The target is a DUF4164 family protein from Microvirga, a family named for a domain of unknown function; the sequence shown may be one domain of it.

Target sequence: MSEPELIAELHRVAAACKRLNQEATRAIERQRFSRDAQEVARAAQDEQAALAAMNRLMDRRRAVEGHLMRVRGQLRPLKSSLKNVMSA

The site lies on target helices, along two stretches, Ile7 to Ile28 and Leu51 to Glu65. Its middle is greasy, with Leu10, Val13, Ala14, Cys17, Ala24, Ile28, Leu51, Met54 and Met58. Around these sit polar Asn21, Gln22 and Thr25 and charged Lys18, Asp59, Arg61, Arg62 and Glu65. The binder is a 71-residue minibinder with three helices. Every structure here, and every gain, loss or neutral result, is a computed estimate, not a measurement.

Starting binder: SFERFLREIRRETRRLARKLRTAGEAPPPDSLIREFLRRFARRNGGSPPTPAQEARAEDVYYDALFFPDER

Structure prediction before any mutation:
Amino acid sequence: MSEPELIAELHRVAAACKRLNQEATRAIERQRFSRDAQEVARAAQDEQAALAAMNRLMDRRRAVEGHLMRVRGQLRPLKSSLKNVMSA
Amino acid sequence: SFERFLREIRRETRRLARKLRTAGEAPPPDSLIREFLRRFARRNGGSPPTPAQEARAEDVYYDALFFPDER
């Protein structure tokens, strides 16, 4: 993926994390304030699912960020290896 | 004020994101944003943030977490 595509992917992952955080927050509230034991159990499952999805997205963030650094770093080491050939 | 608190979230989250990048580690799923919001509530007499305040804080947090080097 190109650098712009990697940046766009980071934006997409960030937006997904925000939505999943909102889902987890609502599920936590349902667990704390519901008087129905079955609803509490369903809300606990919803929280766990949202956290698992966010964990996968945070791993995705690390991978995309690492790829972005490699793309940028590969260009820089090449320039450094041309030492003294083009001294101004 | 809440605007000052948003700047605090941004600054602390950017610092964390850069440290995690250097260490090659993934950020934790989401517990840090809830800890920030609890801090705000404690400073304001235990009153929870409004839904609008929570939404703004989340936006600032995730922007800072994913783009720690932007202005």
């Amino acid at each position: 993926m190109s650098e712009p595509e990697l940046i766009a992917e980071l934006h997409r992952v960030a937006a997904a994390c925000k939505r999943l955080n909102q889902e987890a927050t609502r599920a936590i509230e349902r667990q704390r304030f519901s008087r129905d034991a079955q609803e509490v159990a369903r809300a606990a499952q919803d929280e766990q699912a949202a956290l698992a999805a966010m964990n996968r997205l945070m791993d995705r963030r690390r991978a995309v960020e690492g790829h972005l650094m490699r793309v940028r770093g590969q260009l820089r080491p090449l320039k450094s290896s041309l030492k003294n050939v083009m001294s101004a | 004020s809440f605007e000052r608190f948003l700047r605090e979230i941004r600054r602390e989250t950017r610092r964390l994101a850069r440290k995690l990048r250097t260490a090659g580690e993934a950020p934790p799923p989401d517990s840090l944003i809830r800890e920030f919001l609890r801090r705000f509530a404690r400073r304001n007499g235990g009153s929870p943030p409004t839904p609008a305040q929570e939404a703004r804080a989340e936006d600032v947090y995730y922007d800072a977490l994913f783009f720690p080097d932007e202005r």

The first trial makes the mutation Asp30→His. Binder Asp30, on helix 2, rests against target Met54. Predicted affinity falls far below that of the starting design, which remains the running best. The modelled His30 actually touches more of the target, reaching Ala24 and Leu51 as well as Met54, so the contacts do not explain the loss.

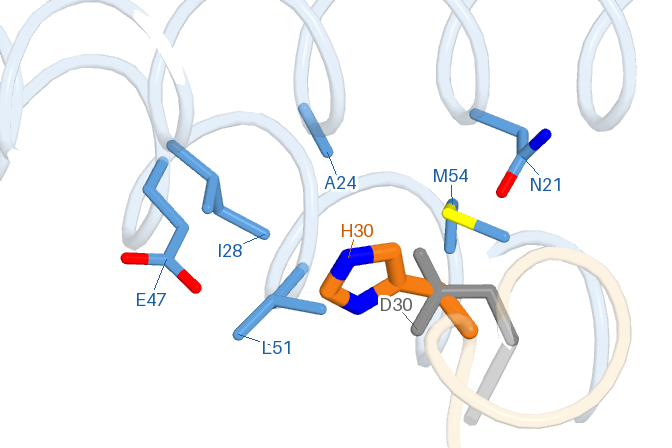
Asp30→His beside target Ala24, Leu51 and Met54, with the old side chain gray, the new one orange and the target's residues blue. Each close-up shows one of several predicted models, with close polar atoms joined by dashes; some don't hold up in repeat predictions, and the text doesn't count them.

The next trial combines Ala17→Leu, Asp30→Phe and Glu54→Asp. Ala17 only grazes target Arg61, Asp30 sits on Met54, and Glu54 lightly meets Thr25. Together the mutations are predicted to be severely damaging, and the running best is unchanged. No dependable binding arrangement emerges, so the loss cannot be pinned on any one of the three.

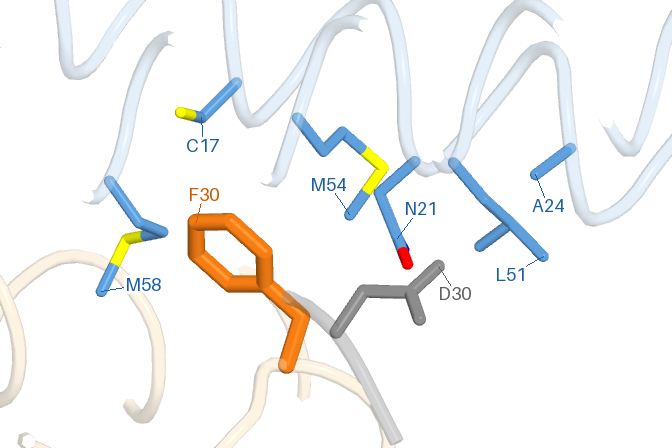
Asp30→Phe near target Ala24, Leu51 and Met54.

Ile33→Tyr is tried alone. Ile33, on helix 2, makes only slight contact with target Asn21. The mutation is predicted to be strongly deleterious, and the running best stays. The model finds no trustworthy placement; the bulkier, more polar tyrosine may be hard to accommodate in this version of the binder.

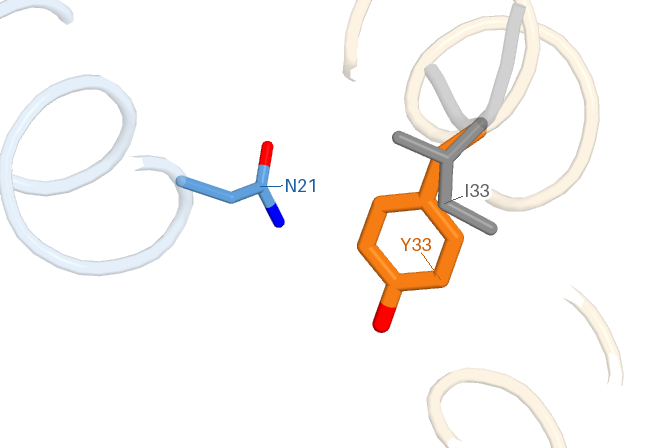
Ile33→Tyr beside target Asn21.

Asp59→Glu keeps the negative charge but lengthens the side chain. Binder Asp59, on helix 3, forms a salt bridge with target Lys18. Predicted affinity drops sharply, so aspartate is kept. The complex is no longer modelled with confidence, which suggests that size matters here as well as charge.

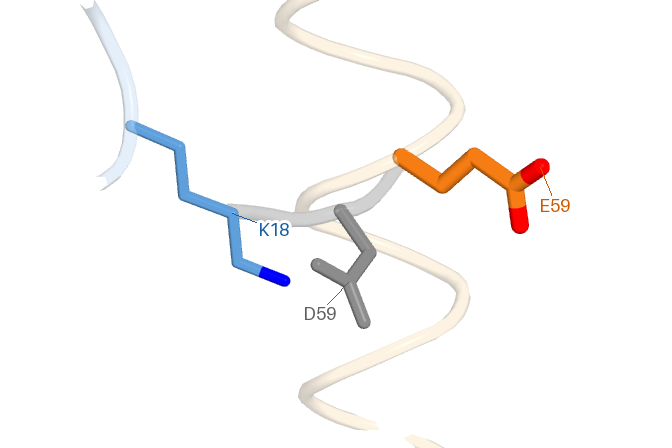
Asp59→Glu facing target Lys18.

Another trial joins Arg21→His, Glu58→Asp and Tyr62→Ala. Arg21 forms a salt bridge with target Glu65 and also lies against Met69; Glu58 hydrogen-bonds to Asn21 and Gln22; Tyr62 covers Cys17, Lys18 and Asn21. The set is predicted to be very harmful and is dropped. The interface cannot be placed reliably. Alanine is far too small to cover what tyrosine covers, though the other two mutations may share the blame.

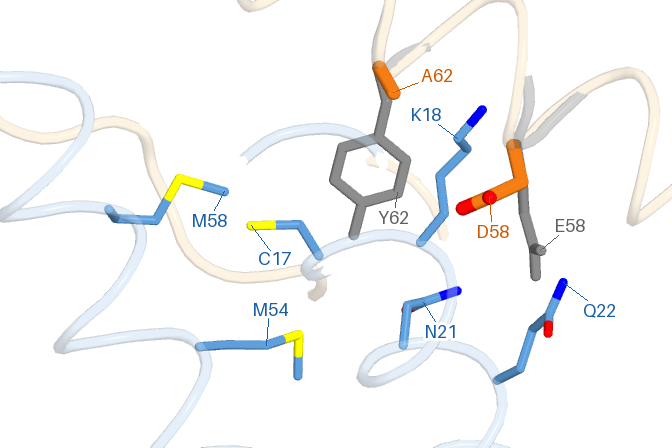
Tyr62→Ala and Glu58→Asp, laid onto the earlier design's pose, near target Cys17, Lys18, Asn21 and Gln22.

Phe67→Val changes a residue in the loop after helix 3, where the phenylalanine lies against target Leu10 and His11. Predicted affinity falls steeply, and the running best keeps Phe67. No firm pose is recovered. Valine is smaller and has no ring, so it probably covers this end of the site less well.

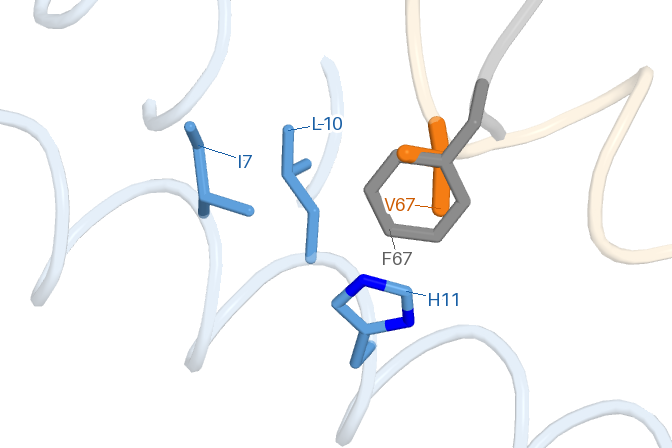
Phe67→Val near target Leu10 and His11.

Ala26→Gln, Asp59→Glu and Tyr62→Gln come together. Ala26 leans on target Arg62, Asp59 pairs with Lys18, and Tyr62 spans Cys17, Lys18 and Asn21. The combination is predicted to be badly damaging, and the running best still stands. The modelled interface loses its certainty. Glutamine lacks tyrosine's ring, and Asp59→Glu is already costly alone, but the shares cannot be separated.

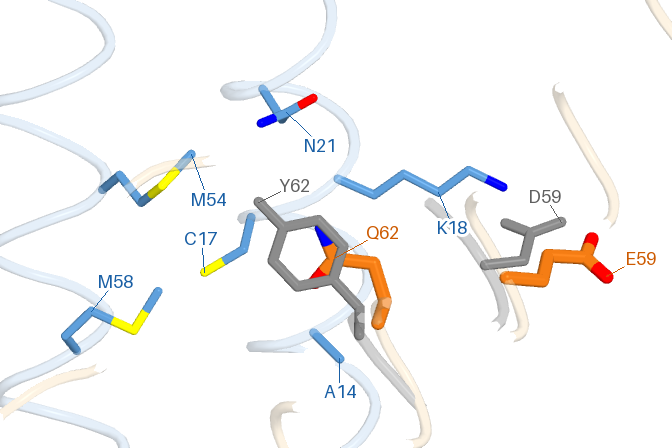
Tyr62→Gln and Asp59→Glu near target Cys17, Lys18 and Asn21.

Ala26→His, Ile33→Tyr and Glu58→Leu are also made as a set. Before them, Ala26 touches target Arg62, Ile33 grazes Asn21, and Glu58 hydrogen-bonds to Asn21 and Gln22. The set is predicted to be advantageous and becomes the running best. His26 now meets Met58 and hydrogen-bonds to the target's Asp59; Tyr33 still only brushes Asn21; Leu58 covers Lys18, Asn21 and Gln22. Elsewhere, Tyr62 gains a hydrogen bond to Asn21, while Pro27 lets go of Met58. The new contacts probably outweigh the lost ones, but no single mutation can claim the gain. Ile33→Tyr, harmful alone, is at least acceptable in this company.

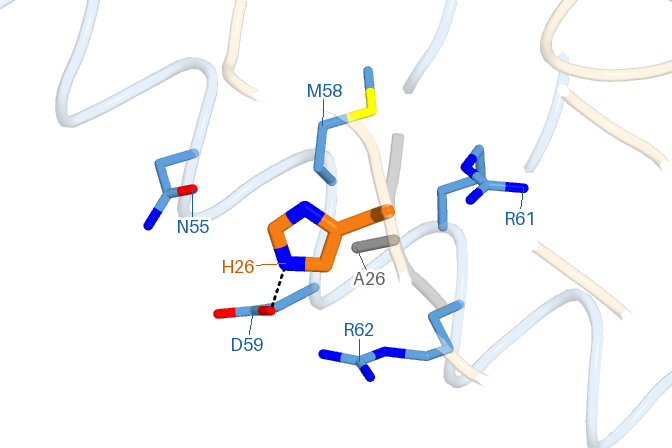
Ala26→His near target Met58, Asp59 and Arg62.

On this new background, Glu25→Asp, Tyr62→Met and Glu70→Gln are tried. Glu25 skims target Arg61 and Arg62, Tyr62 contacts Cys17, Lys18 and Asn21 and hydrogen-bonds to Asn21, and Glu70 has no lasting target contact. Predicted affinity plunges, and the running best holds. Met62 keeps Cys17 and Lys18 but loses Asn21, and the salt bridge from binder Arg21 to Glu65 disappears too. Methionine cannot replace tyrosine's polar hydroxyl, a likely part of the loss.

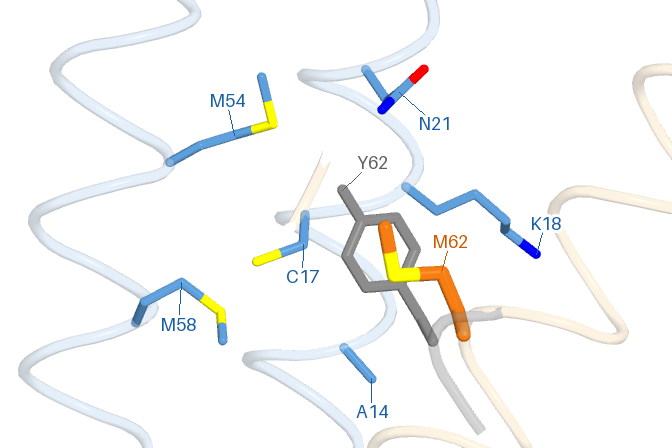
Tyr62→Met near target Cys17, Lys18 and Asn21.

Ala55→Tyr puts a large ring on helix 3, where alanine just grazes target Lys18 and Gln22. It is predicted to be highly deleterious, and Ala55 remains. Tyr55 settles on Gln22, but the whole pose shifts: the backbone hydrogen bond from binder Gly24 to Arg62 is lost, as is His26's contact with Met58. The added bulk probably forces the binder out of position.

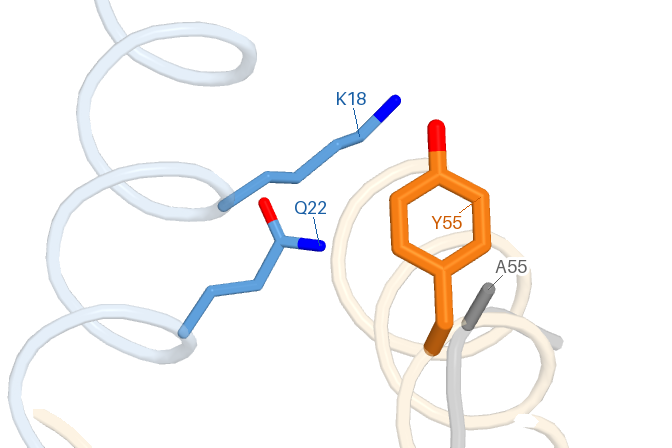
Ala55→Tyr near target Lys18 and Gln22.

With Arg34→Leu, the residue in question is on helix 2 and hydrogen-bonds to target Thr25. The mutation is predicted to be very harmful and is not kept. Leu34 has no steady contact with the target. Leucine cannot form that side-chain hydrogen bond, which plausibly accounts for some of the fall.

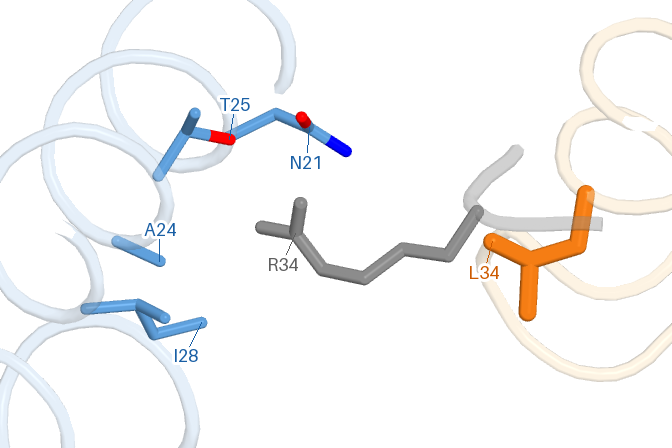
Arg34→Leu near target Thr25 and Ile28.

Arg34→Lys is then paired with Asp59→Lys. Arg34 holds its hydrogen bond to target Thr25, and binder Asp59 its salt bridge with Lys18. Predicted affinity collapses, leaving the running best in place. No convincing pose is found. A lysine at 59 would set positive charge against the target's positive Lys18, a probable problem, though the change at 34 may contribute.

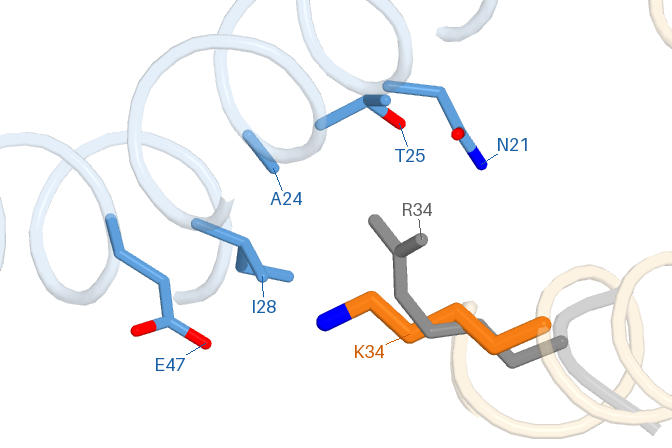
Arg34→Lys, laid onto the earlier design's pose, near target Thr25 and Ile28.

His26→Gln, Glu54→Leu and Phe66→Arg form the next trial. His26 touches Met58 and hydrogen-bonds to the target's Asp59, Glu54 lightly meets Gln22 and Thr25, and Phe66 is buried among Leu10, Val13, Ala14, Met58 and Arg61. The trio is predicted to be profoundly damaging, so the running best does not change. The model offers no settled interface. A charged arginine suits that greasy pocket poorly and would sit near the target's own Arg61, but the trial does not isolate it.

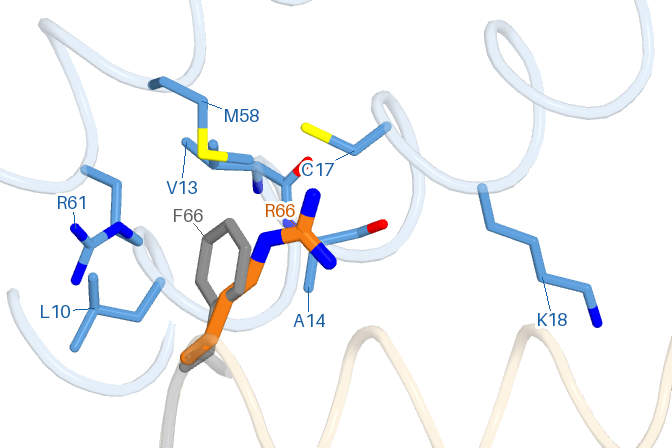
Phe66→Arg, laid onto the earlier design's pose, near target Leu10, Val13, Ala14, Met58 and Arg61.

Asp30→His returns, now on the background with His26, Tyr33 and Leu58. Asp30 again rests on target Met54. This time the mutation is predicted to be beneficial, and it joins the running best. His30 reaches Asn21, Ala24, Leu51 and Met54, while Phe66 adds Cys17. Replacing a charged side chain with a ring probably suits this mostly nonpolar patch. The opposite result on the starting design shows that the benefit depends on the rest of the binder.

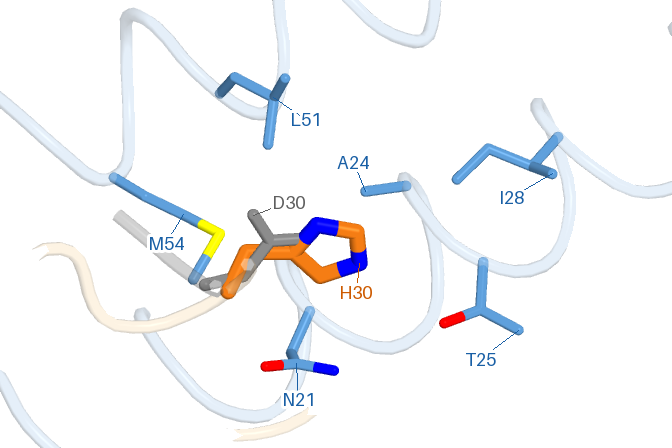
Asp30→His near target Asn21, Ala24, Leu51 and Met54.

Glu54→Pro and Tyr62→Leu are made together. Glu54 barely meets target Thr25; Tyr62 covers Cys17, Lys18 and Asn21 and hydrogen-bonds to Asn21. The pair is predicted to be extremely harmful and is discarded. Pro54 touches nothing steadily, Leu62 keeps only Cys17, and the pose moves, with His30 losing Asn21 and Ala24. A new salt bridge from binder Asp63 to Lys18 does not make up for this. Proline tends to disrupt helices, and leucine lacks tyrosine's hydroxyl; either could be responsible.

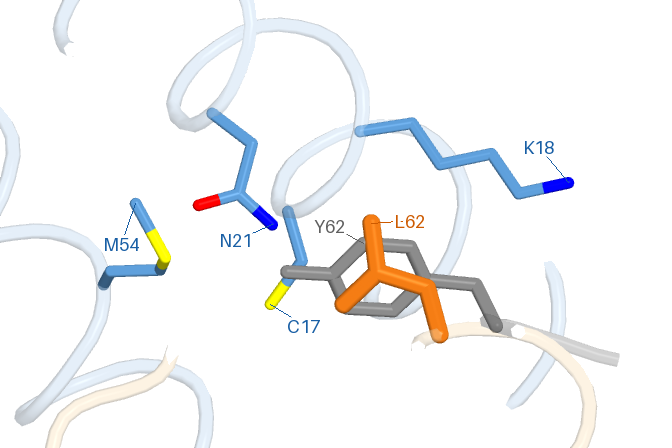
Tyr62→Leu near target Cys17, Lys18 and Asn21.

Asp59→Leu, Phe66→Leu and Phe67→Asn alter three neighbors at once. Asp59 pairs with target Lys18, Phe66 fills the pocket from Leu10 to Cys17 along with Met58 and Arg61, and Phe67 covers Leu10 and His11. Predicted affinity falls drastically, and the running best survives. The binding mode becomes uncertain. The set removes one charge and two aromatic rings, all plausible causes, with no way to rank them.

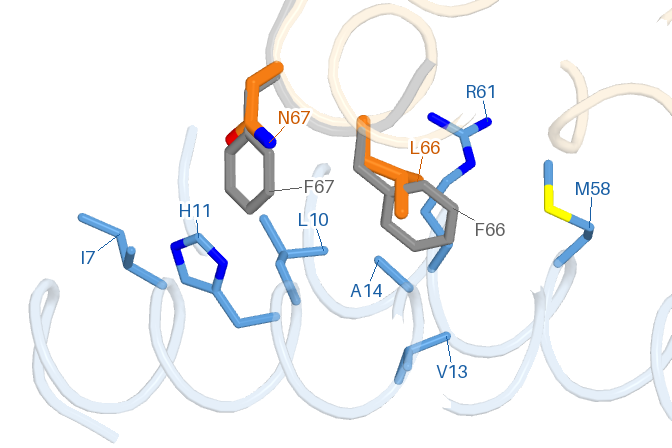
Phe66→Leu and Phe67→Asn, laid onto the earlier design's pose, near target Leu10, His11, Ala14, Met58 and Arg61.

His30→Phe comes with Glu70→Asp. His30 lies on target Asn21, Ala24, Leu51 and Met54; Glu70 merely brushes the binder's surroundings at target Arg72. The two are predicted to be helpful and become the running best. Phe30 keeps all four contacts and adds Ile28, while Asp70 has no steady contact. A fully nonpolar ring likely suits this patch better than histidine, although the pair was not split.

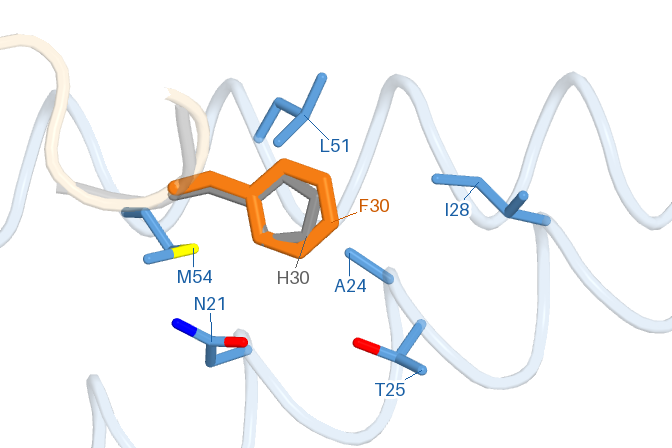
His30→Phe near target Asn21, Ala24, Ile28, Leu51 and Met54.

Pro29→Lys is combined with Phe66→Ile. Pro29 sits on target Met54 and Met58, and Phe66 on Leu10, Val13, Ala14, Cys17, Met58 and Arg61. The combination is predicted to be severely deleterious, and the running best is retained. No secure pose results. Lysine brings charge to a greasy spot and isoleucine is smaller than phenylalanine, so both may hurt.

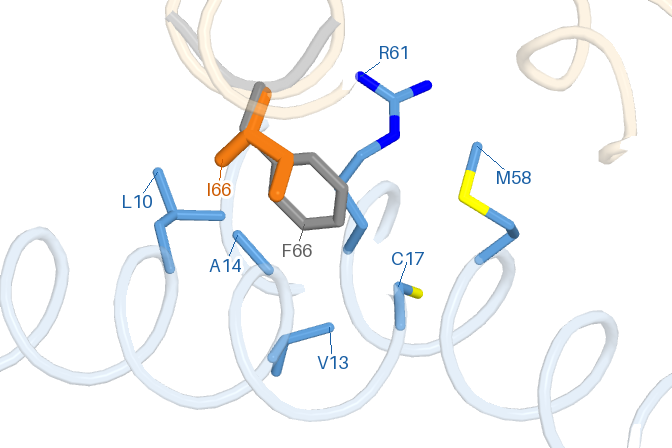
Phe66→Ile, laid onto the earlier design's pose, near target Leu10, Val13, Ala14, Cys17 and Met58.

The overall best is therefore the design carrying His26, Phe30, Tyr33, Leu58 and Asp70. Its predicted affinity is far above the starting design's, and its interface is modelled with confidence.

Final binder: SFERFLREIRRETRRLARKLRTAGEHPPPFSLYREFLRRFARRNGGSPPTPAQEARALDVYYDALFFPDDR

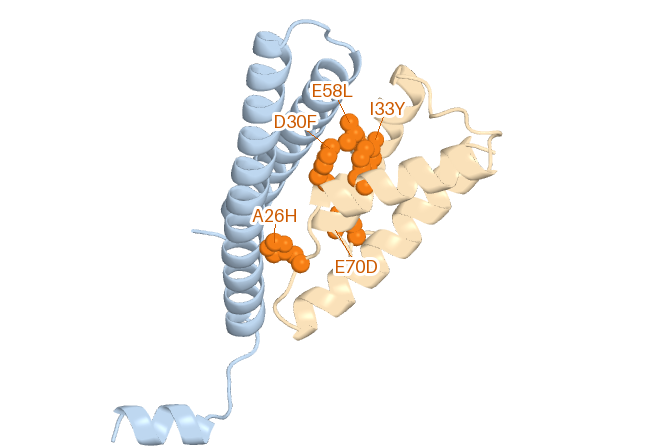
The whole final complex, with the target pale blue, the binder pale orange and the side chains that differ from the start as orange spheres.

What this target wants, as far as the predictions go, is a greasy, aromatic core framed by a few well-placed polar and charged groups. Position 66 carries the center and favors phenylalanine over arginine, leucine or isoleucine, though each of those was tested only in company. Position 67 also favors phenylalanine; valine alone is costly. Position 62 favors tyrosine, which combines a ring with a hydrogen bond to target Asn21; alanine, glutamine, methionine and leucine all appear in losing sets. Position 30 favors a nonpolar ring against Ala24, Ile28, Leu51 and Met54, but only on the improved background. Position 59 favors aspartate opposite Lys18, and even glutamate is too great a change. Arginine at 34 is preferred to leucine, and Arg21 is worth keeping for its salt bridge with Glu65, though it was never tested alone. Leucine at 58 and histidine at 26 look favorable as part of their set. The predictions advise against charge in the greasy center, positive charge facing Lys18, and bulk at the tightly packed position 55.